The target, a bacterial AsnC/Lrp transcription regulator ligand-binding domain protein: MIAFVLCKLVAGLEQKAIQQIKSVRGVKDVYLTFGGWDAVLVAESDTIDKLSGLIVREVRGIHGVQTTETLVTTNL

The starting nanobody (VHH): QLQLVESGGGLVQAGGSLRLSCTASGSVFAQGWFRQGPGKEREFVAVIVVDDLKPWYVDSVKGRFTISRDNAKNTLYLQMNSLKSEDTAVYYCAAVDAEELTKIYWGKGTRVTVSS

This is the structural model for those sequences.
């Protein structure tokens, strides 16, 4: 499954956080954005449980990642 | 309010081809295709990000379907080759708003029927 994950980043930590996000297994791409969000991740996972684990355990745990919101792209 | 207008559905024999189109009325971050087969839940087919035109596919269509986008016309395409009976579905265009990234718009759908 492919999901878009919207991220808010802590000011001053954006570059470091993006580098760490790109290294997370399952993160396939990262786009810088404007407005209410700072970045959009493209994440690929086999199941919803693995996707939630990726977001909760890996992405949200990165120093400089403030909040996330997931747009699920499978089996809606 | 962003509008999506789909076209290109129809009846085709197995092994045949169809091309779907979807024109968006405003700026989008990403645009894609979902489908709903008879008695099934809606499933992801393919998506493309406008910025780099990088495509993503569900495994069952890789090598047979090609998603593309004409950014000047704000139009998404799905070229469907080597069609199978399991590809029979209503195909929905979806788009993520460029300004409000949590906002997803849906088309009304275009019907694809693959006969043996």
């Amino acid at each position: 499954m492919i999901a878009f994950v919207l991220c808010k980043l802590v000011a001053g930590l954006e570059q470091k956080a993006i580098q760490q996000i790109k290294s997370v297994r399952g993160v396939k791409d990262v786009y810088l954005t404007f407005g209410g969000w700072d970045a959009v991740l493209v994440a690929e996972s086999d199941t919803i449980d693995k996707l939630s684990g990726l977001i909760v355990r890996e992405v949200r745990g990165i120093h400089g990642v403030q909040t996330t919101e997931t747009l699920v792209t499978t089996n809606l | 309010q962003l509008q999506l207008v789909e076209s290109g559905g129809g009846l085709v024999q197995a092994g045949g081809s169809l091309r779907l189109s979807c024109t968006a009325s405003g700026s989008v971050f990403a645009q894609g295709w979902f489908r709903q087969g008879p008695g099934k839940e809606r499933e992801f087919v393919a998506v493309i990000v406008v910025d780099d035109l990088k495509p993503w596919y569900v495994d069952s269509v890789k090598g047979r379907f090609t998603i593309s986008r004409d950014n000047a016309k704000n139009t998404l395409y799905l070229q469907m080759n080597s069609l199978k009976s399991e590809d029979t579905a209503v195909y929905y265009c979806a788009a993520v708003d460029a300004e409000e990234l949590t906002k997803i718009y849906w088309g009304k759908g275009t019907r694809v029927t693959v006969s043996s």

The site consisted of largely hydrophobic target strands (I2, F4, L6, Y31, V40, V42, L71) that also carried the charged K28, D29 and E69, together with loop residues including T33, W37, T73 and L76. At the start, binder F29 lay against target F4, Y31 and V40, binder W56 against target I2, K28 and V42, and binder L101 against target L6, T33 and W37.

Numbering runs sequentially along each chain, without an antibody scheme. All swaps were in the binder, and each round was built on and compared with the incumbent, the best design up to then. Structures and outcomes alike were computed rather than measured, with binding judged by how a model scored the interface.

In round 1, D52S+V96I raised computed binding and became the incumbent. Binder D52 had hydrogen-bonded to target Y31 while sitting close to the like charge of target D29. Serine kept the bond without the charge, and I96 touched target F4 as valine had. Relief of repulsion is a plausible reason, although the swaps were not separated. Binder R42 and F44 lost contact with target L76 and I2, respectively.

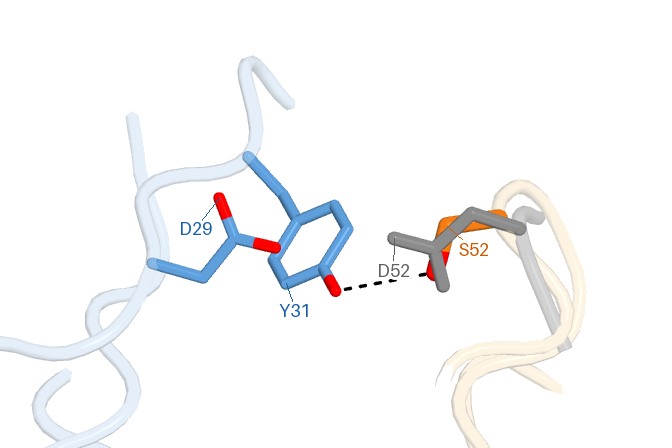
D52S beside target D29 and Y31, with the old side chain in gray, the new one in orange and target residues in blue. Each close-up shows one of several predicted models, with close polar atoms joined by dashes; a bond that most other predictions lack is treated as absent in the text.

Round 2, V47I+D51I, was predicted to improve binding, and both swaps were carried forward. Binder position 47 stayed against target F4 with a slightly larger side chain, while position 51 had no lasting target contact before or after. Better filling near F4 or the removal of another negative charge could have helped, but the contacts did not settle it.

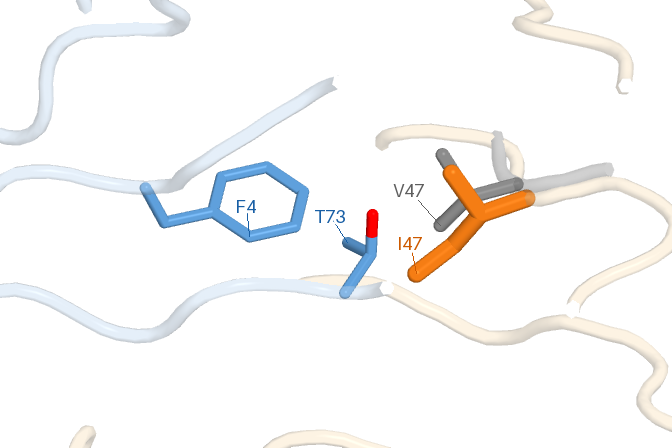
V47I with target F4 and T73.

F29M+I104L, in round 3, was predicted to weaken binding greatly. The ring of binder F29 had spanned target F4, Y31 and V40, whereas methionine reached only F4. Binder L104 still met target L76, so the loss of the broad aromatic surface seemed the likelier cause.

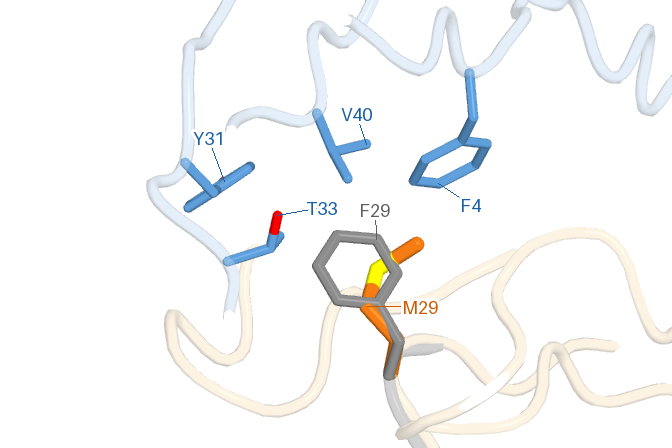
F29M among target F4, Y31, T33 and V40.

Round 4 tried A30W+T102M, which was inferior by the score. Binder A30 had only grazed target F4, and tryptophan rested on both F4 and L76. Methionine made firmer contact with target L6 and E69 than threonine had. However, binder I96 came off target F4, suggesting that the added bulk displaced existing packing.

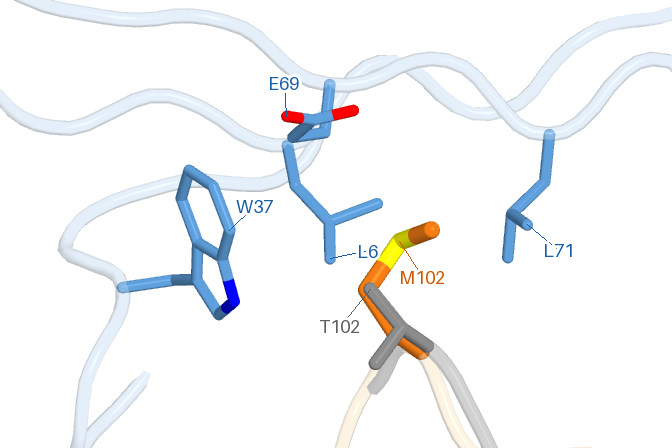
T102M with target L6, W37, E69 and L71.

With I96W in round 5, computed binding went down. Tryptophan kept target F4 and added L76, and binder A30 and T102 settled onto target F4 and L71. Meanwhile binder F44 lost target T73 and binder W56 lost target K28. The large ring may have shifted the binder, costing more across the interface than it gained locally.

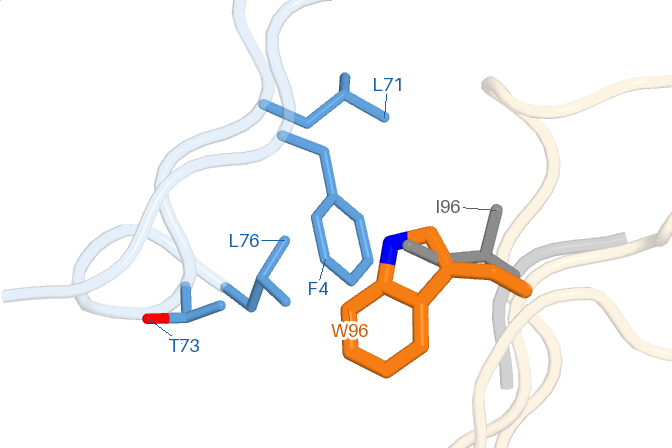
I96W near target F4, L71, T73 and L76.

In round 6, K54G+I104F was predicted to be very harmful. The variant could not be placed on the target with confidence, so its contacts were unknown. Glycine could not have kept the salt bridge from binder K54 to target D29, and phenylalanine may have crowded target L76.

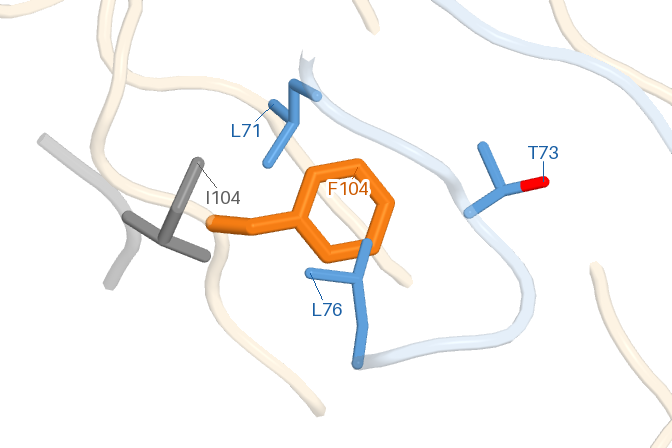
I104F with target L71, T73 and L76.

Round 7 brought V49M+K54H, and computed binding fell sharply. Methionine touched target F4 and Y31 as valine had, but binder F29 lost its hold on F4. Histidine gave up the salt bridge to target D29 and only brushed Y31. The missing charge pair and crowding around F4 could both have contributed.

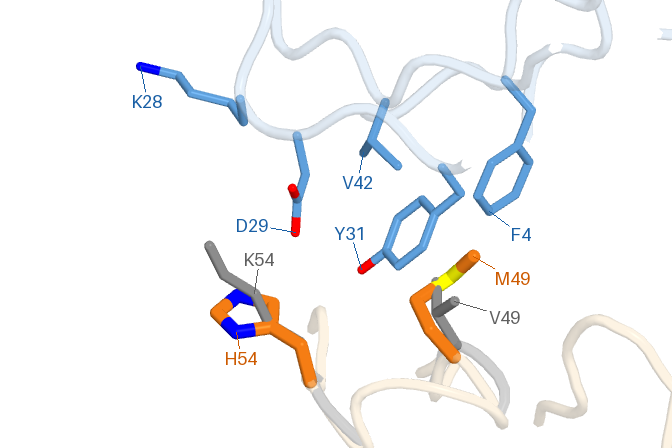
V49M+K54H with target F4, K28, D29, Y31 and V42.

S52G+T102Y, in round 8, was far inferior by the score. Without the serine side chain, binder position 52 lost both its hydrogen bond and its packing with target Y31. Threonine at 102 had lightly touched target L6, W37, E69 and L71, and the larger tyrosine skimmed only L6 and W37.

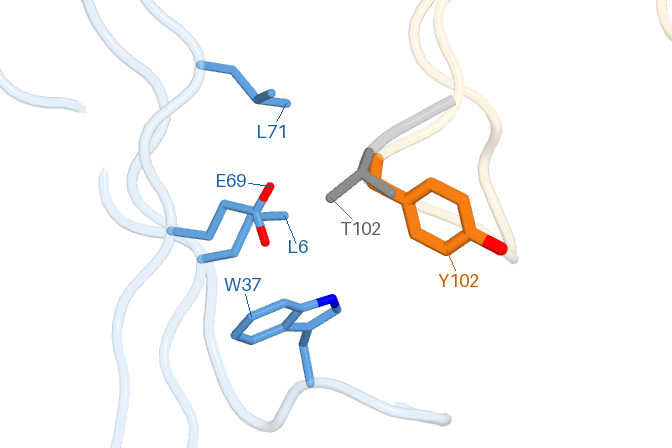
T102Y beside target L6, W37, E69 and L71.

The single swap of round 9, V49L, was predicted to impair binding. Leucine still met target F4 and Y31, but binder F29 lost target Y31 and binder W56 lost target K28. As with methionine, a longer side chain at 49 appeared to disturb F29 without reaching any new target residue.

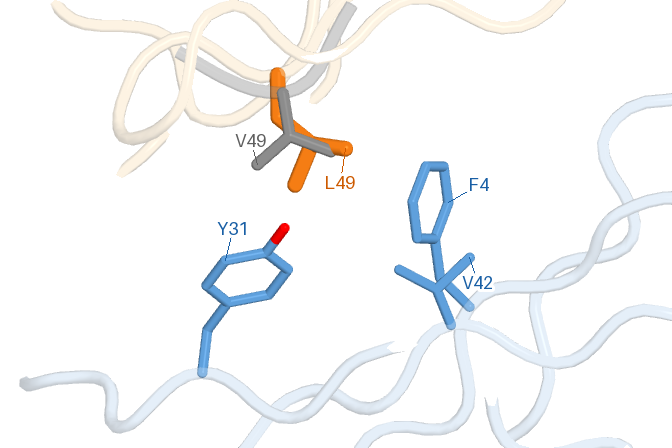
V49L with target F4, Y31 and V42.

In round 10, S52G+I104L lowered computed binding. Glycine again gave up the hydrogen bond to target Y31. Leucine stayed on target L76, while binder F44 slipped from target T73. The result fitted a useful role for the serine hydroxyl, though leucine might have shared the cost.

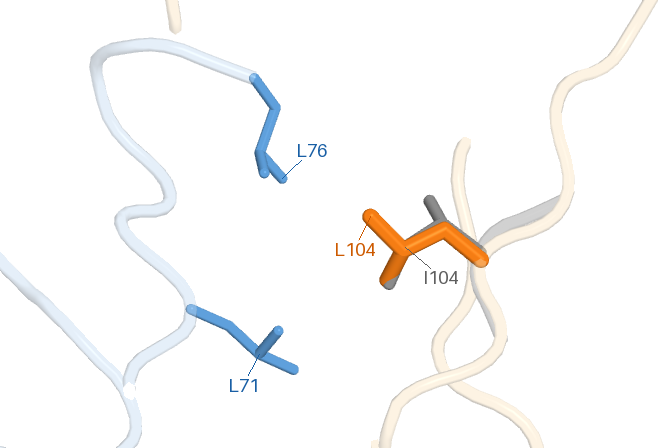
I104L beside target L71 and L76.

Round 11 tested T102Y alone, and it was predicted to be harmful. Tyrosine made only glancing contact with target L6 and L71, so its ring apparently found nowhere to settle. The drop was smaller than in round 8, which suggested that S52G had added to the loss there.

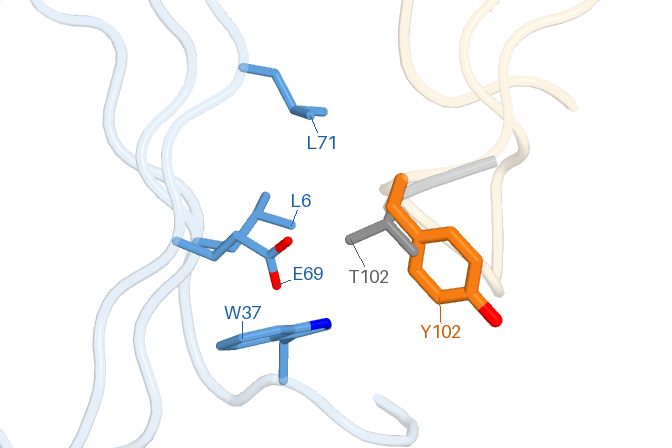
T102Y with target L6, W37, E69 and L71.

S52L+I104L, in round 12, sent computed binding far down. No reliable binding arrangement emerged. Leucine at binder position 52 had no hydroxyl to offer target Y31, and since the same I104L had fared less badly alongside glycine, bulk at 52 was probably a further liability.

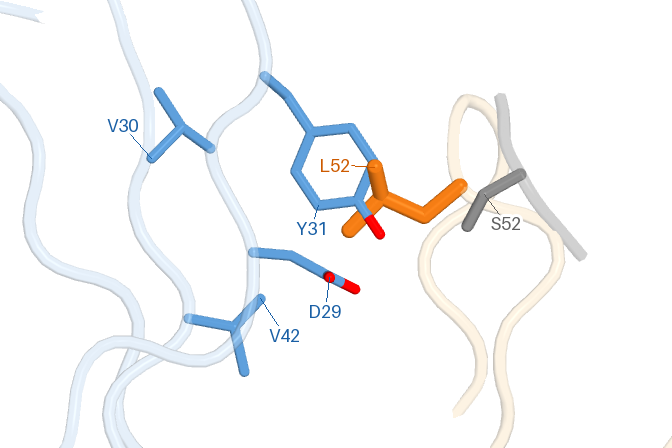
S52L laid onto the earlier design's pose, with target D29, V30, Y31 and V42.

Round 13, L101F+T102V, was predicted to impair binding severely. Phenylalanine kept the contacts of binder L101 with target L6 and T33 but exchanged W37 for V40. Valine at 102 retained only a faint touch on target W37. A poorer fit around that tryptophan was possible, but neither swap was tested alone.

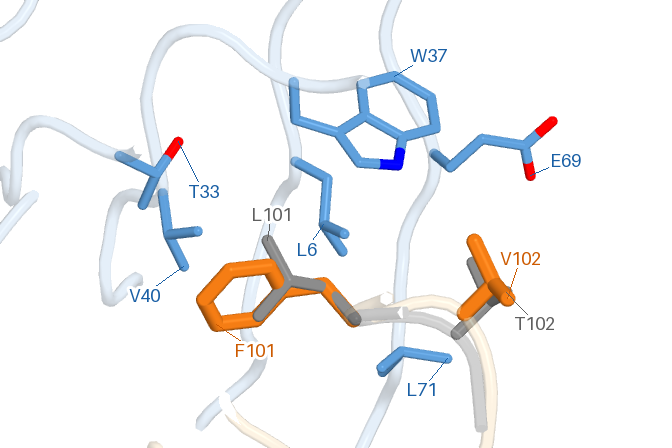
L101F+T102V among target L6, T33, W37, V40, E69 and L71.

In round 14, S52W+T102Y was much inferior by the score, and the modelled complex was too uncertain to read contacts from. The loss exceeded that of T102Y alone, again suggesting that the space beside target Y31 suited a small hydrogen-bonding residue.

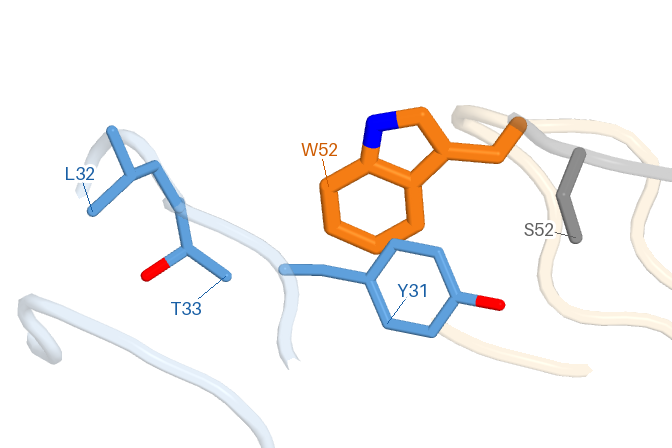
S52W near target Y31, L32 and T33.

I104V, in round 15, was predicted to strengthen binding and gave the new incumbent. Valine lay against target L76 just as isoleucine had, so the contacts did not explain the gain. A side chain with the same beta branch and one carbon fewer may simply have fitted more easily.

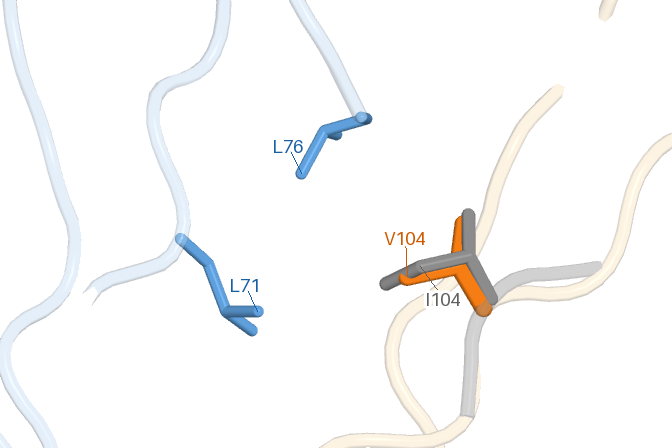
I104V with target L71 and L76.

Round 16 introduced W56Y+I96R, and computed binding dropped steeply. Binder W56 had covered target I2, D29 and V42. Tyrosine formed hydrogen bonds to target D29 and Y31 but kept only the packing on V42. Arginine at 96 left target F4 for L71 and L76, putting a charge beside hydrophobic residues. The new bonds apparently could not offset these changes.

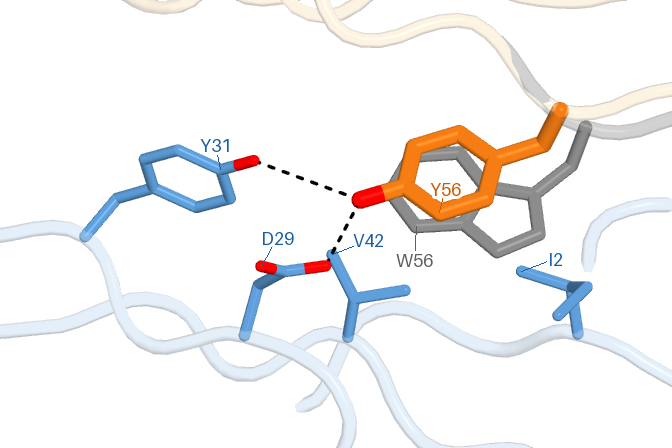
W56Y with target I2, D29, Y31 and V42.

In round 17, I47L+V49W was predicted to weaken binding greatly. Binder I47 and V49 had both rested on target F4, with V49 also on Y31, and the variant had no trustworthy placement. Overfilling at 49 would agree with the leucine and methionine variants, though I47L could also have mattered.

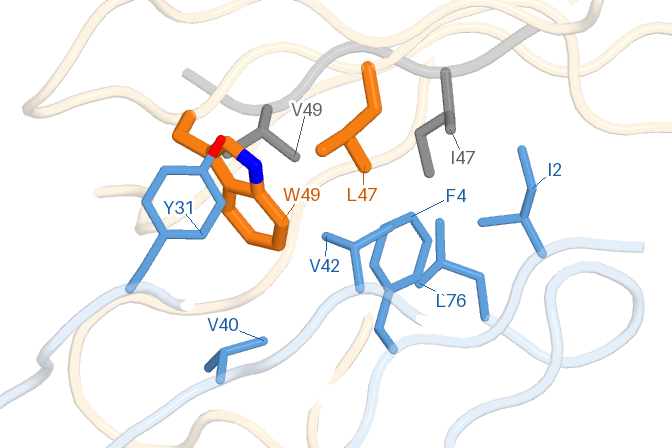
I47L+V49W among target I2, F4, Y31, V40, V42 and L76.

The best design overall came from round 15 and carried V47I+D51I+D52S+V96I+I104V. It was far superior to the start by the score, and its interface was predicted with confidence.

Its sequence: QLQLVESGGGLVQAGGSLRLSCTASGSVFAQGWFRQGPGKEREFVAIIVVISLKPWYVDSVKGRFTISRDNAKNTLYLQMNSLKSEDTAVYYCAAIDAEELTKVYWGKGTRVTVSS

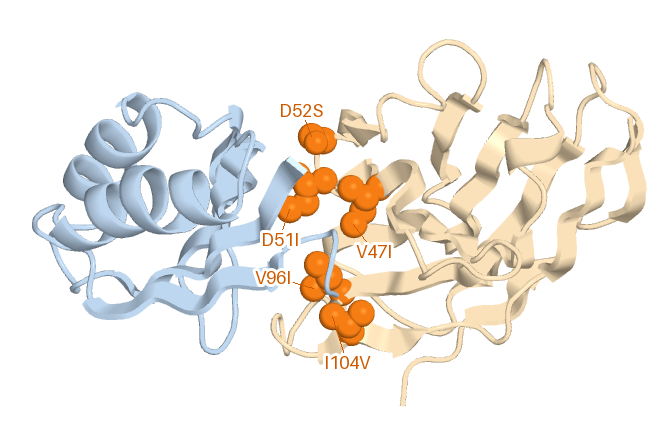
The whole final complex, with the target in pale blue, the binder in pale orange and side chains that differ from the start as orange spheres.

For this target, the predictions favored a closely fitted hydrophobic cluster around target F4, made of an aromatic binder F29, a small A30 and beta-branched I47, V49 and I96. Next to it they favored a small hydroxyl residue at binder 52 to bond with target Y31, and a lysine at 54 to pair with target D29. Binder W56 covered target I2 and V42, L101 filled the space by target L6, T33 and W37 with a compact T102 alongside, and V104 joined binder F34 and W106 on target L76. Single swaps supported the choices at binder positions 49, 96, 102 and 104, while the rest were inferred from paired swaps or contacts alone.

The predictions disfavored larger side chains at binder 49, 96 and 102, even when they added contacts. On the paired evidence, they also argued against an acidic residue near target D29, glycine or bulk at binder 52, and giving up binder F29, K54, W56 or L101.